Side-chain replacements in a minibinder for XisI

The starting design was a 72-residue helical minibinder, modelled against the XisI protein of Phaeodactylibacter with a loop and two helices facing the target. All structures and effects reported here were computed by a prediction model, not measured.

Target sequence: MDKIARYSHYITTLLNRYAQEPVANQEGVGYQVVYDLKSHHYLLLRLGWTEDAYIHYCTIHLDIIDEKIWLQQNNSDLLIADELVGMGVDRNDIIMGTDPAYIRNPSDFAAA

Starting design: MEKKKRLTEEEKEELLRILMKEIGDLPLDFQEFVQIYAKHFPEMDPAYALLEFEDMKPLYREERRRRRARRQ

The binder's loop at positions 26 to 29 sat in the middle of the interface. L26 rested on target A24, P27 on target Y18 and L78, and D29 on target Y57, with a hydrogen bond to target T59. The backbones of binder L28 and F30 hydrogen-bonded to D77 and N75 in a target loop. From the binder's second helix, Q31 and E32 reached target strand residues Y57 and R46. From its third helix, F53 met target S76, while K57, Y60, R61 and R64 gathered around target D77.

In each round, a script made replacements in the binder, and the variant was compared with the running best, initially the starting design.

Round 1 tried K5D/Q31P/D45N, which was predicted to diminish binding. Binder loop residues K5 and D45 had made no steady contact, whereas Q31 had lain against target Y57. The variant could not be placed reliably on the target. Proline removes a backbone NH and may have disturbed the second helix, though its effect was not isolated.

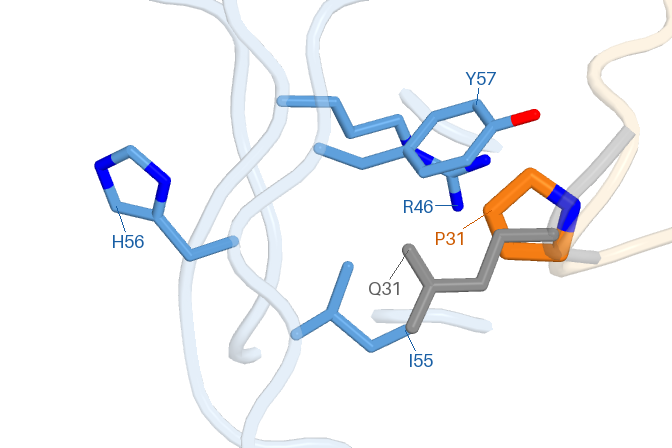
Q31P near target R46, I55 and Y57, with the old side chain in gray, the new one in orange and target residues in blue. These views use one predicted model apiece and draw its polar contacts as dashes; only those that persist from model to model count as bonds in the text.

In round 2, Q31P/Q35E/Y60K scored below the running best. Besides repeating the proline, it put a negative charge where binder Q35 had grazed target I55, and removed the Y60 ring that leaned on target D77. The binding mode became uncertain, and any of these changes could have contributed.

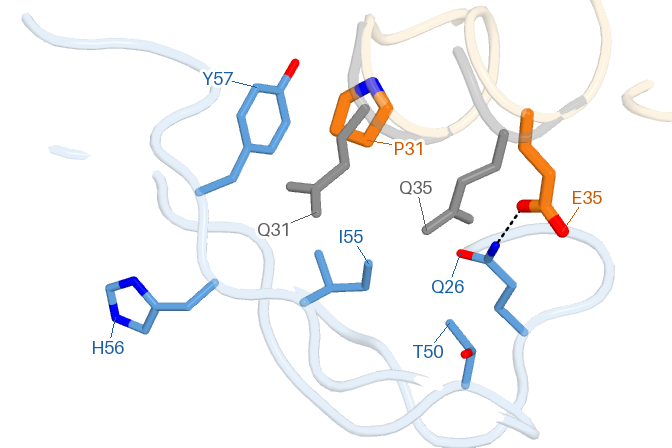
Q35E and Q31P near target I55, H56 and Y57.

Round 3 brought F53E/R61Q and a predicted loss. Binder F53 had covered target S76, and R61 had hydrogen-bonded to the backbone of target D77 while touching D77 and L79. No dependable pose emerged. Adding an acid and removing a positive charge plausibly made the third helix a poorer partner for an acidic loop.

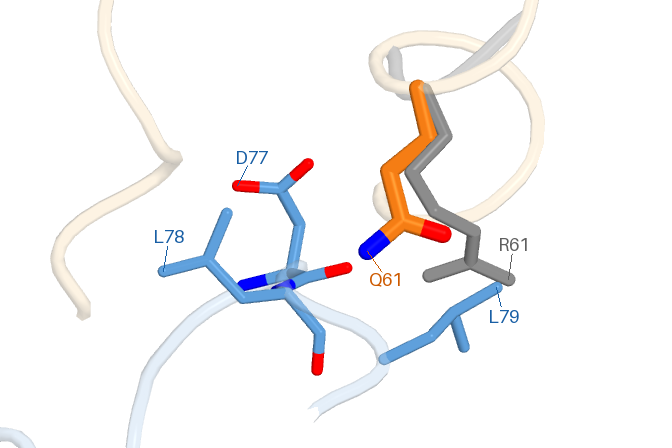
R61Q, overlaid on the earlier design's pose, with target D77, L78 and L79.

E22D/Q31L/R64Q, in round 4, was predicted to diminish binding. Binder E22, in the first helix, had no steady partner, but Q31 had touched target Y57 and R64 had formed a salt bridge with target D77. Neutral glutamine cannot supply that charge pairing, which may have mattered, although the variant's placement was too uncertain to tell.

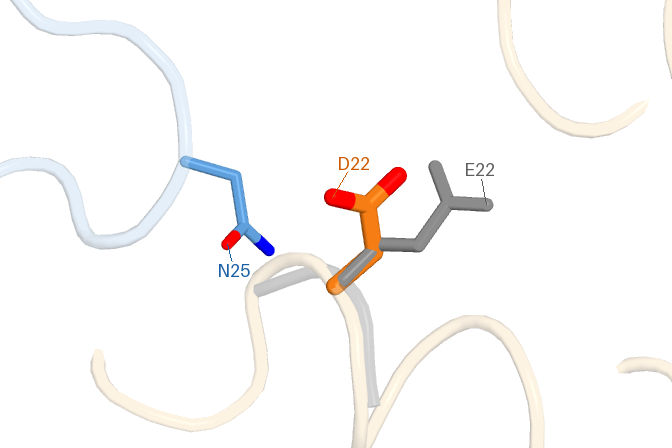
E22D, overlaid on the earlier design's pose, with target N25.

Round 5 tested K57H alone, and it scored below the running best. The binder's lysine had lain against target D77, and with histidine the model no longer settled on a pose. Histidine is shorter and mostly uncharged at neutral pH, so reach, positive charge or both probably counted here.

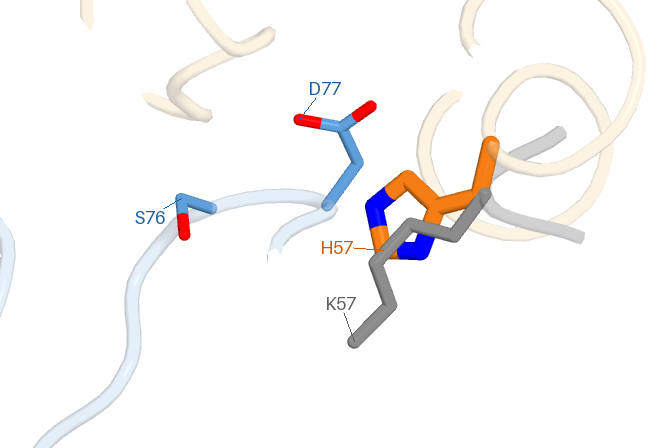
K57H beside target S76 and D77.

For F30K/R64L in round 6, the result was a predicted loss. Binder F30 had bonded to target N75 through its backbone, which lysine could in principle also do, but leucine could not replace the salt bridge from R64 to target D77. With no trustworthy pose, the two effects could not be separated. The starting design remained the running best.

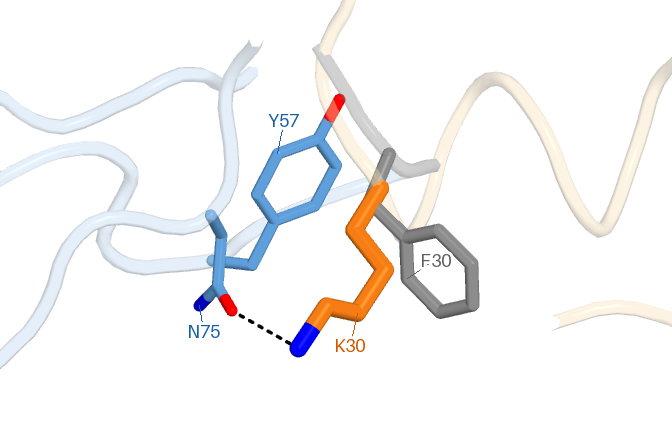
F30K near target Y57 and N75.

Round 7 tried F53W, which was predicted to boost binding. Tryptophan rested on target S76 just as phenylalanine had, so no new partner explained the gain. Its broader ring may have covered that part of the target loop more fully. This variant became the running best.

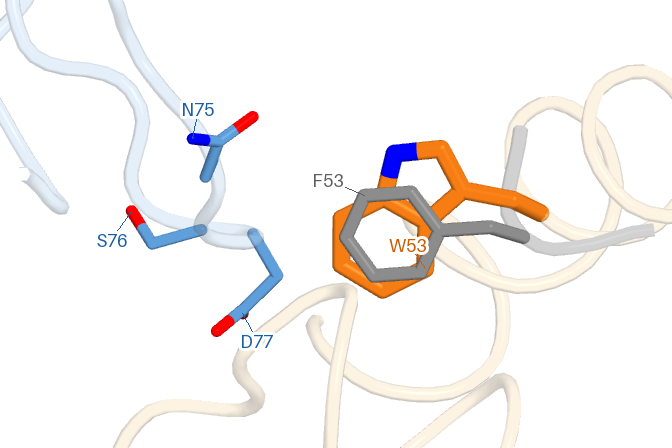
F53W beside target N75, S76 and D77.

In round 8, L28H/R61N/R64Y scored far below the running best. All three binder residues had engaged target D77: L28 through backbone hydrogen bonds and close contact, R61 through a bond to its backbone, and R64 through a salt bridge. The variant had no reliable placement, probably because so much of the support around D77 changed at once.

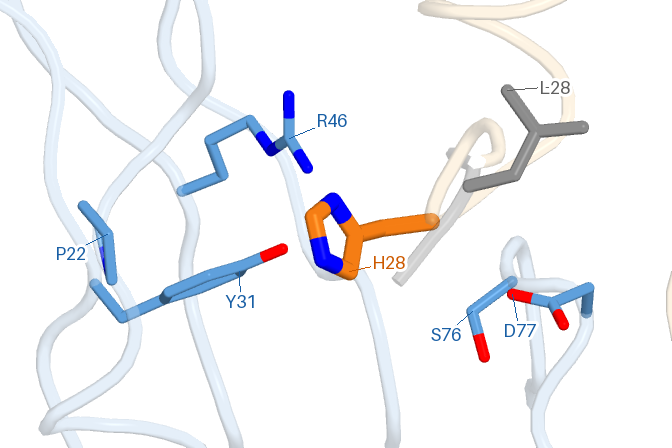
L28H, overlaid on the earlier design's pose, with target R46, S76 and D77.

W53L, in round 9, gave a predicted loss. The binder's tryptophan had covered target S76, and with leucine the pose became doubtful. Leucine is also hydrophobic but is smaller and branched, suggesting that hydrophobicity alone did not reproduce the benefit of the broad ring.

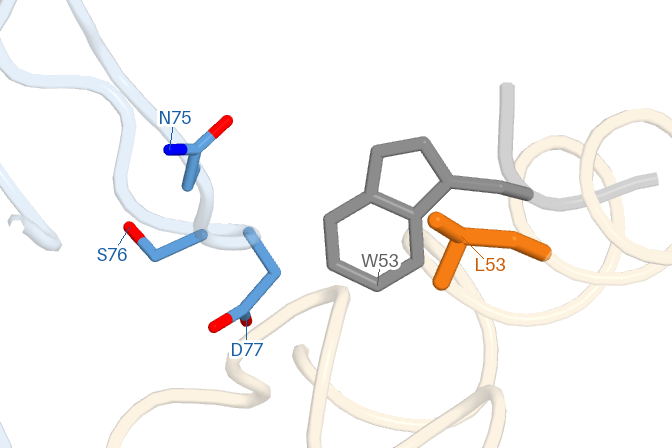
W53L beside target N75, S76 and D77.

Round 10 tested R61D, which was predicted to diminish binding sharply. The binder's arginine had reached the backbone of target D77 and lain along L79, whereas the variant could not be docked with confidence. Aspartate is much shorter, cannot donate the same hydrogen bond and might also be repelled by D77.

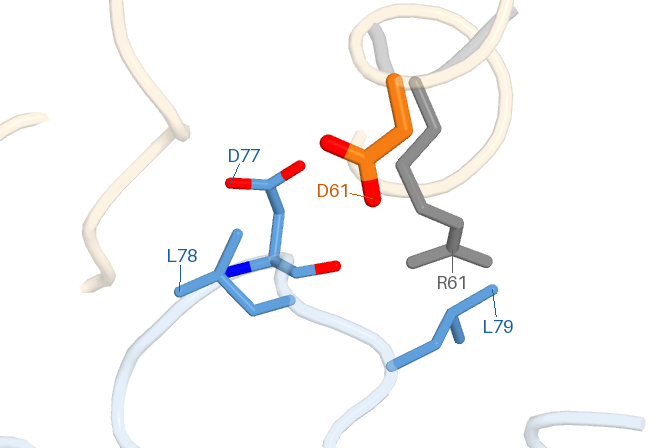
R61D, overlaid on the earlier design's pose, with target D77, L78 and L79.

With I23F/L28N/Q31V, round 11 produced a large predicted loss. Binder I23, in the first helix, had only brushed target A24, but L28 had held target D77 and Q31 had met target Y57. The resulting pose was unreliable. A polar residue at 28 could have unsettled the loop, and valine is a poor helix former, but neither was tested alone.

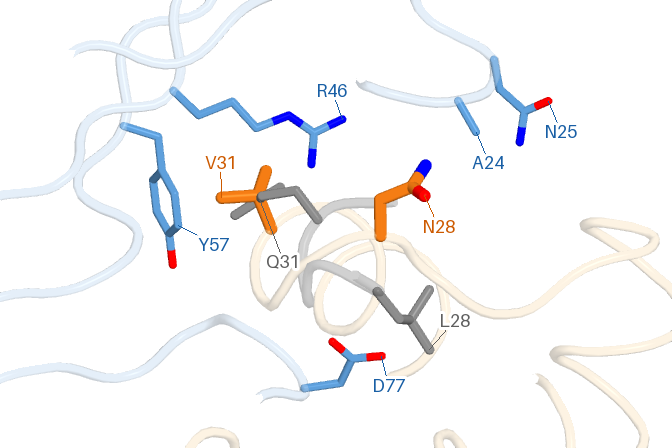
L28N and Q31V near target R46, Y57 and D77.

In round 12, E32D/W53N scored about level with the running best. The shorter acid kept the salt bridge to target R46, while asparagine lost steady contact with target S76. Elsewhere, binder D29 left target Y57 and hydrogen-bonded to target Y31, binder Q31 met target I55, and binder K57 bonded to the backbone of target S76. These shifts may have offset the missing ring. The variant was not carried forward.

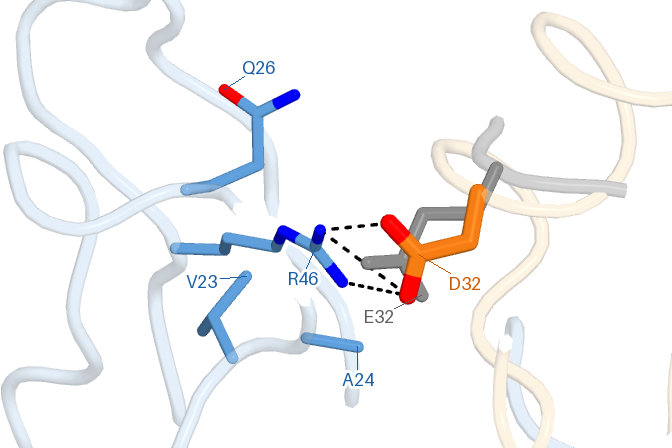
E32D near target A24 and R46.

Round 13 combined P27K/K57L/R61E and scored far below the running best. Binder P27 had by now been nestled against target E21 and L78, while K57 and R61 flanked target D77. No clear binding mode remained. Losing the loop's rigid proline, and trading two positive side chains for a leucine and an acid, were both plausible causes.

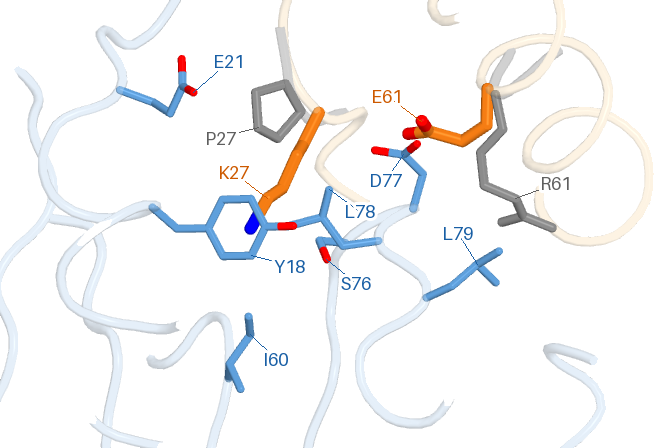
P27K and R61E, overlaid on the earlier design's pose, with target Y18, E21, D77 and L78.

E13R/L26Q, in round 14, was predicted to boost binding greatly. Binder position 13, in the first helix, made no steady contact before or after. At 26, leucine had rested on target P22 and A24, whereas glutamine hydrogen-bonded to target R46. Binder P27 also gained contact with target Y18, D29 with target T59, and Q35 formed a hydrogen bond to target Y57. An amide suits an arginine partner and may have reseated the loop, although a contribution from E13R could not be excluded. Both replacements entered the running best.

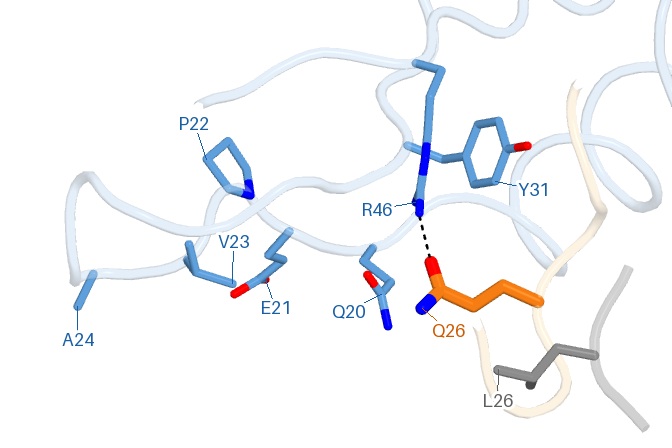
L26Q among target P22, A24, Y31 and R46.

Round 15 tried E2K/F30Y, with essentially no predicted change. Binder position 2 stayed out of steady contact. Tyrosine, like the phenylalanine before it, lay against target N75 and bonded to it backbone to backbone, and its hydroxyl found no new partner. The running best was unchanged.

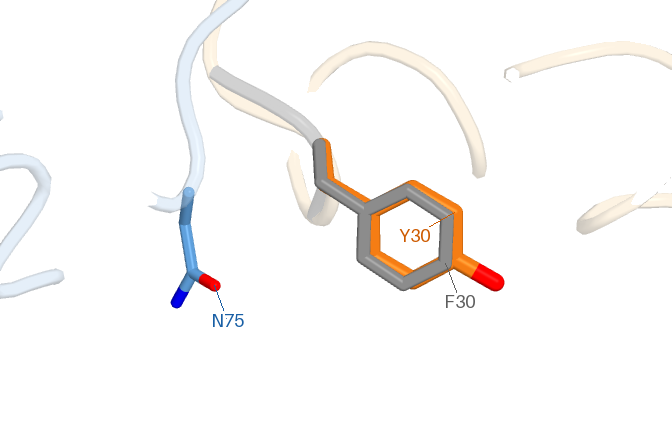
F30Y beside target N75.

In round 16, R61L gave a large predicted loss. The binder's contacts with target D77 and L79 gave way to an uncertain pose. Leucine adds no negative charge, so repulsion could not be the whole explanation for R61D. More likely, the position depended on arginine's length, positive charge and hydrogen bonding.

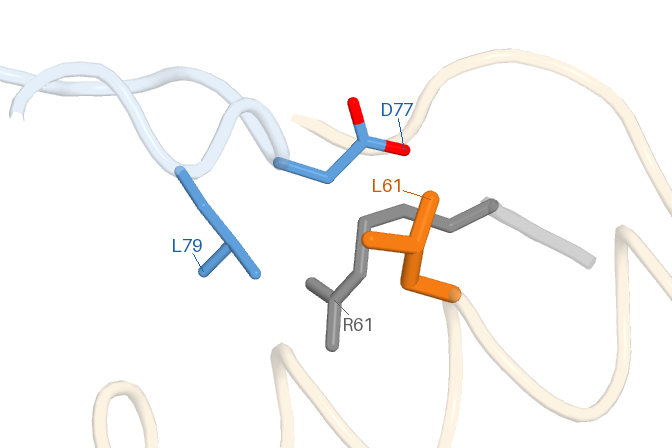
R61L beside target D77 and L79.

F30T/W53N scored below the running best in round 17. Threonine kept both the backbone bond and the close contact with target N75, and the backbone of binder D29 gained a bond to target Y31, but asparagine again lost touch with target S76. That vacancy may have caused the loss. However, W53N had been tolerated alongside E32D, so the smaller residue at 30 could also have mattered.

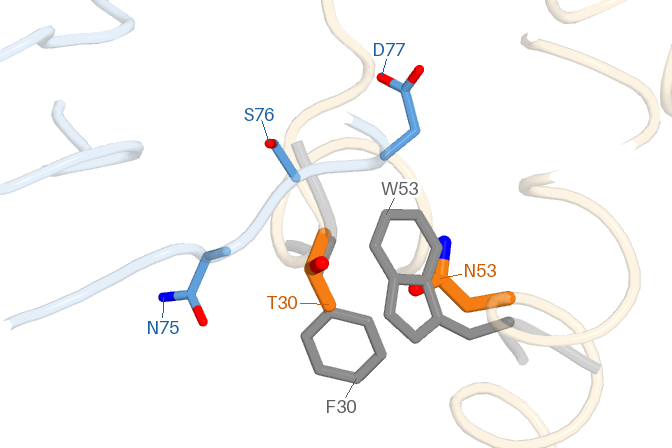
F30T and W53N near target N75, S76 and D77.

Round 18 tested Q26W, which was predicted to diminish binding markedly. Tryptophan lay against target E21, V23 and A24, giving up the hydrogen bond to target R46. Binder D29 also lost its close contact with target T59, Q35 its bond to target Y57, and K39 a salt bridge with target E51. The bulky ring apparently shifted the binder, gaining local contact at the expense of polar links across the interface.

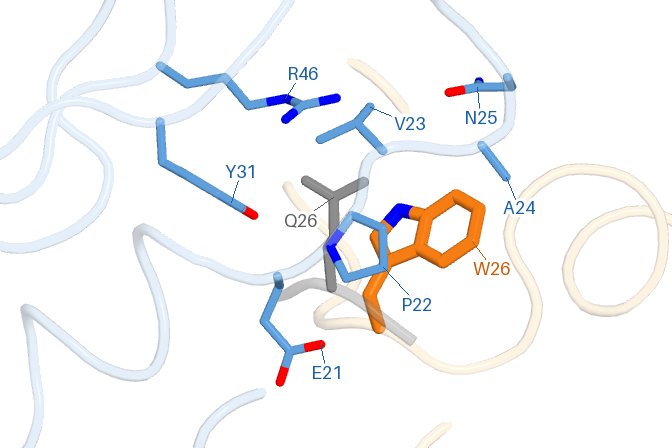
Q26W among target E21, V23, A24 and R46.

Round 19 brought M1P/E22Q/F30Y and a predicted gain. Binder positions 1 and 22 had no steady contact before or after, and tyrosine preserved the interactions with target N75. Binder Q26 newly touched target Y31, and E32 touched target I55. F30Y had made no difference when paired with E2K, and the contacts did not reveal which replacement helped. All three were carried forward.

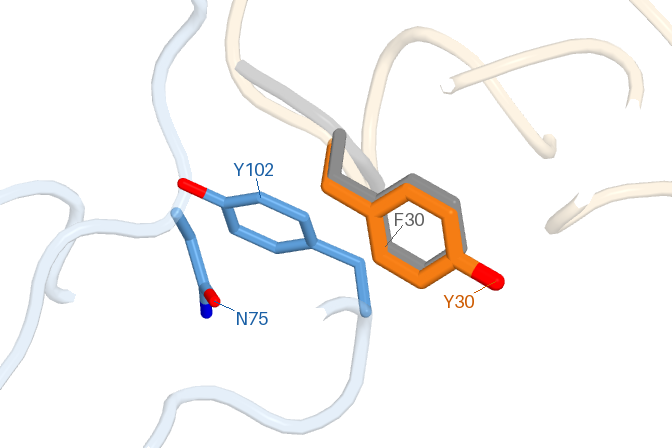
F30Y with target N75 and Y102.

That variant was the best overall. It carried M1P/E13R/E22Q/L26Q/F30Y/F53W, had a confidently modelled interface and scored far above the starting design.

Final design: PEKKKRLTEEEKRELLRILMKQIGDQPLDYQEFVQIYAKHFPEMDPAYALLEWEDMKPLYREERRRRRARRQ

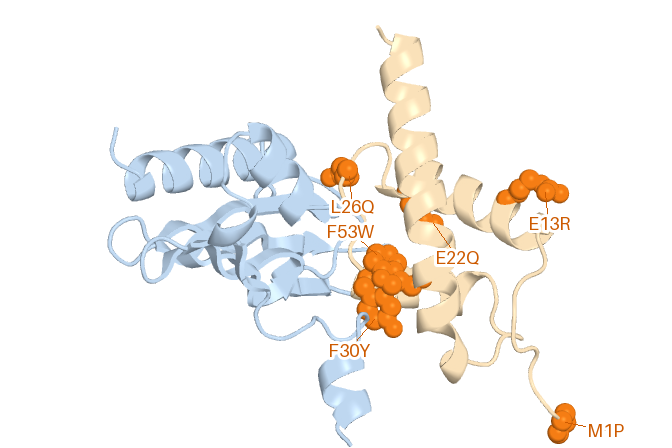
The final complex, with the target in pale blue, the binder in pale orange and side chains that differ from the start as orange spheres.

The predictions favored a binder that surrounded target D77 with long, positively charged side chains. The evidence was clearest for binder R61 and K57, where single replacements gave predicted losses. Binder R64 supplied the salt bridge and Y60 an aromatic contact, though both were changed only in combinations. Nearby, tryptophan was preferred at binder position 53, over target S76.

In the binder's loop, the predictions favored glutamine at 26, bonded to target R46, and keeping P27, L28 and D29 against target Y18, D77 and T59, respectively. Position 30 held target N75 through its backbone and accepted either phenylalanine or tyrosine. Along the second helix, the favored arrangement had binder Q31 and Q35 at target Y57, an acid at 32 facing target R46, and K39 paired with target E51 and D52.

The clearest things to avoid, by these predictions, were an acid or a shorter hydrophobic residue at binder position 61, histidine at 57, leucine at 53 and a bulky ring at 26. Every variant that altered binder P27, L28, Q31 or R64 also scored lower, although always with other replacements present.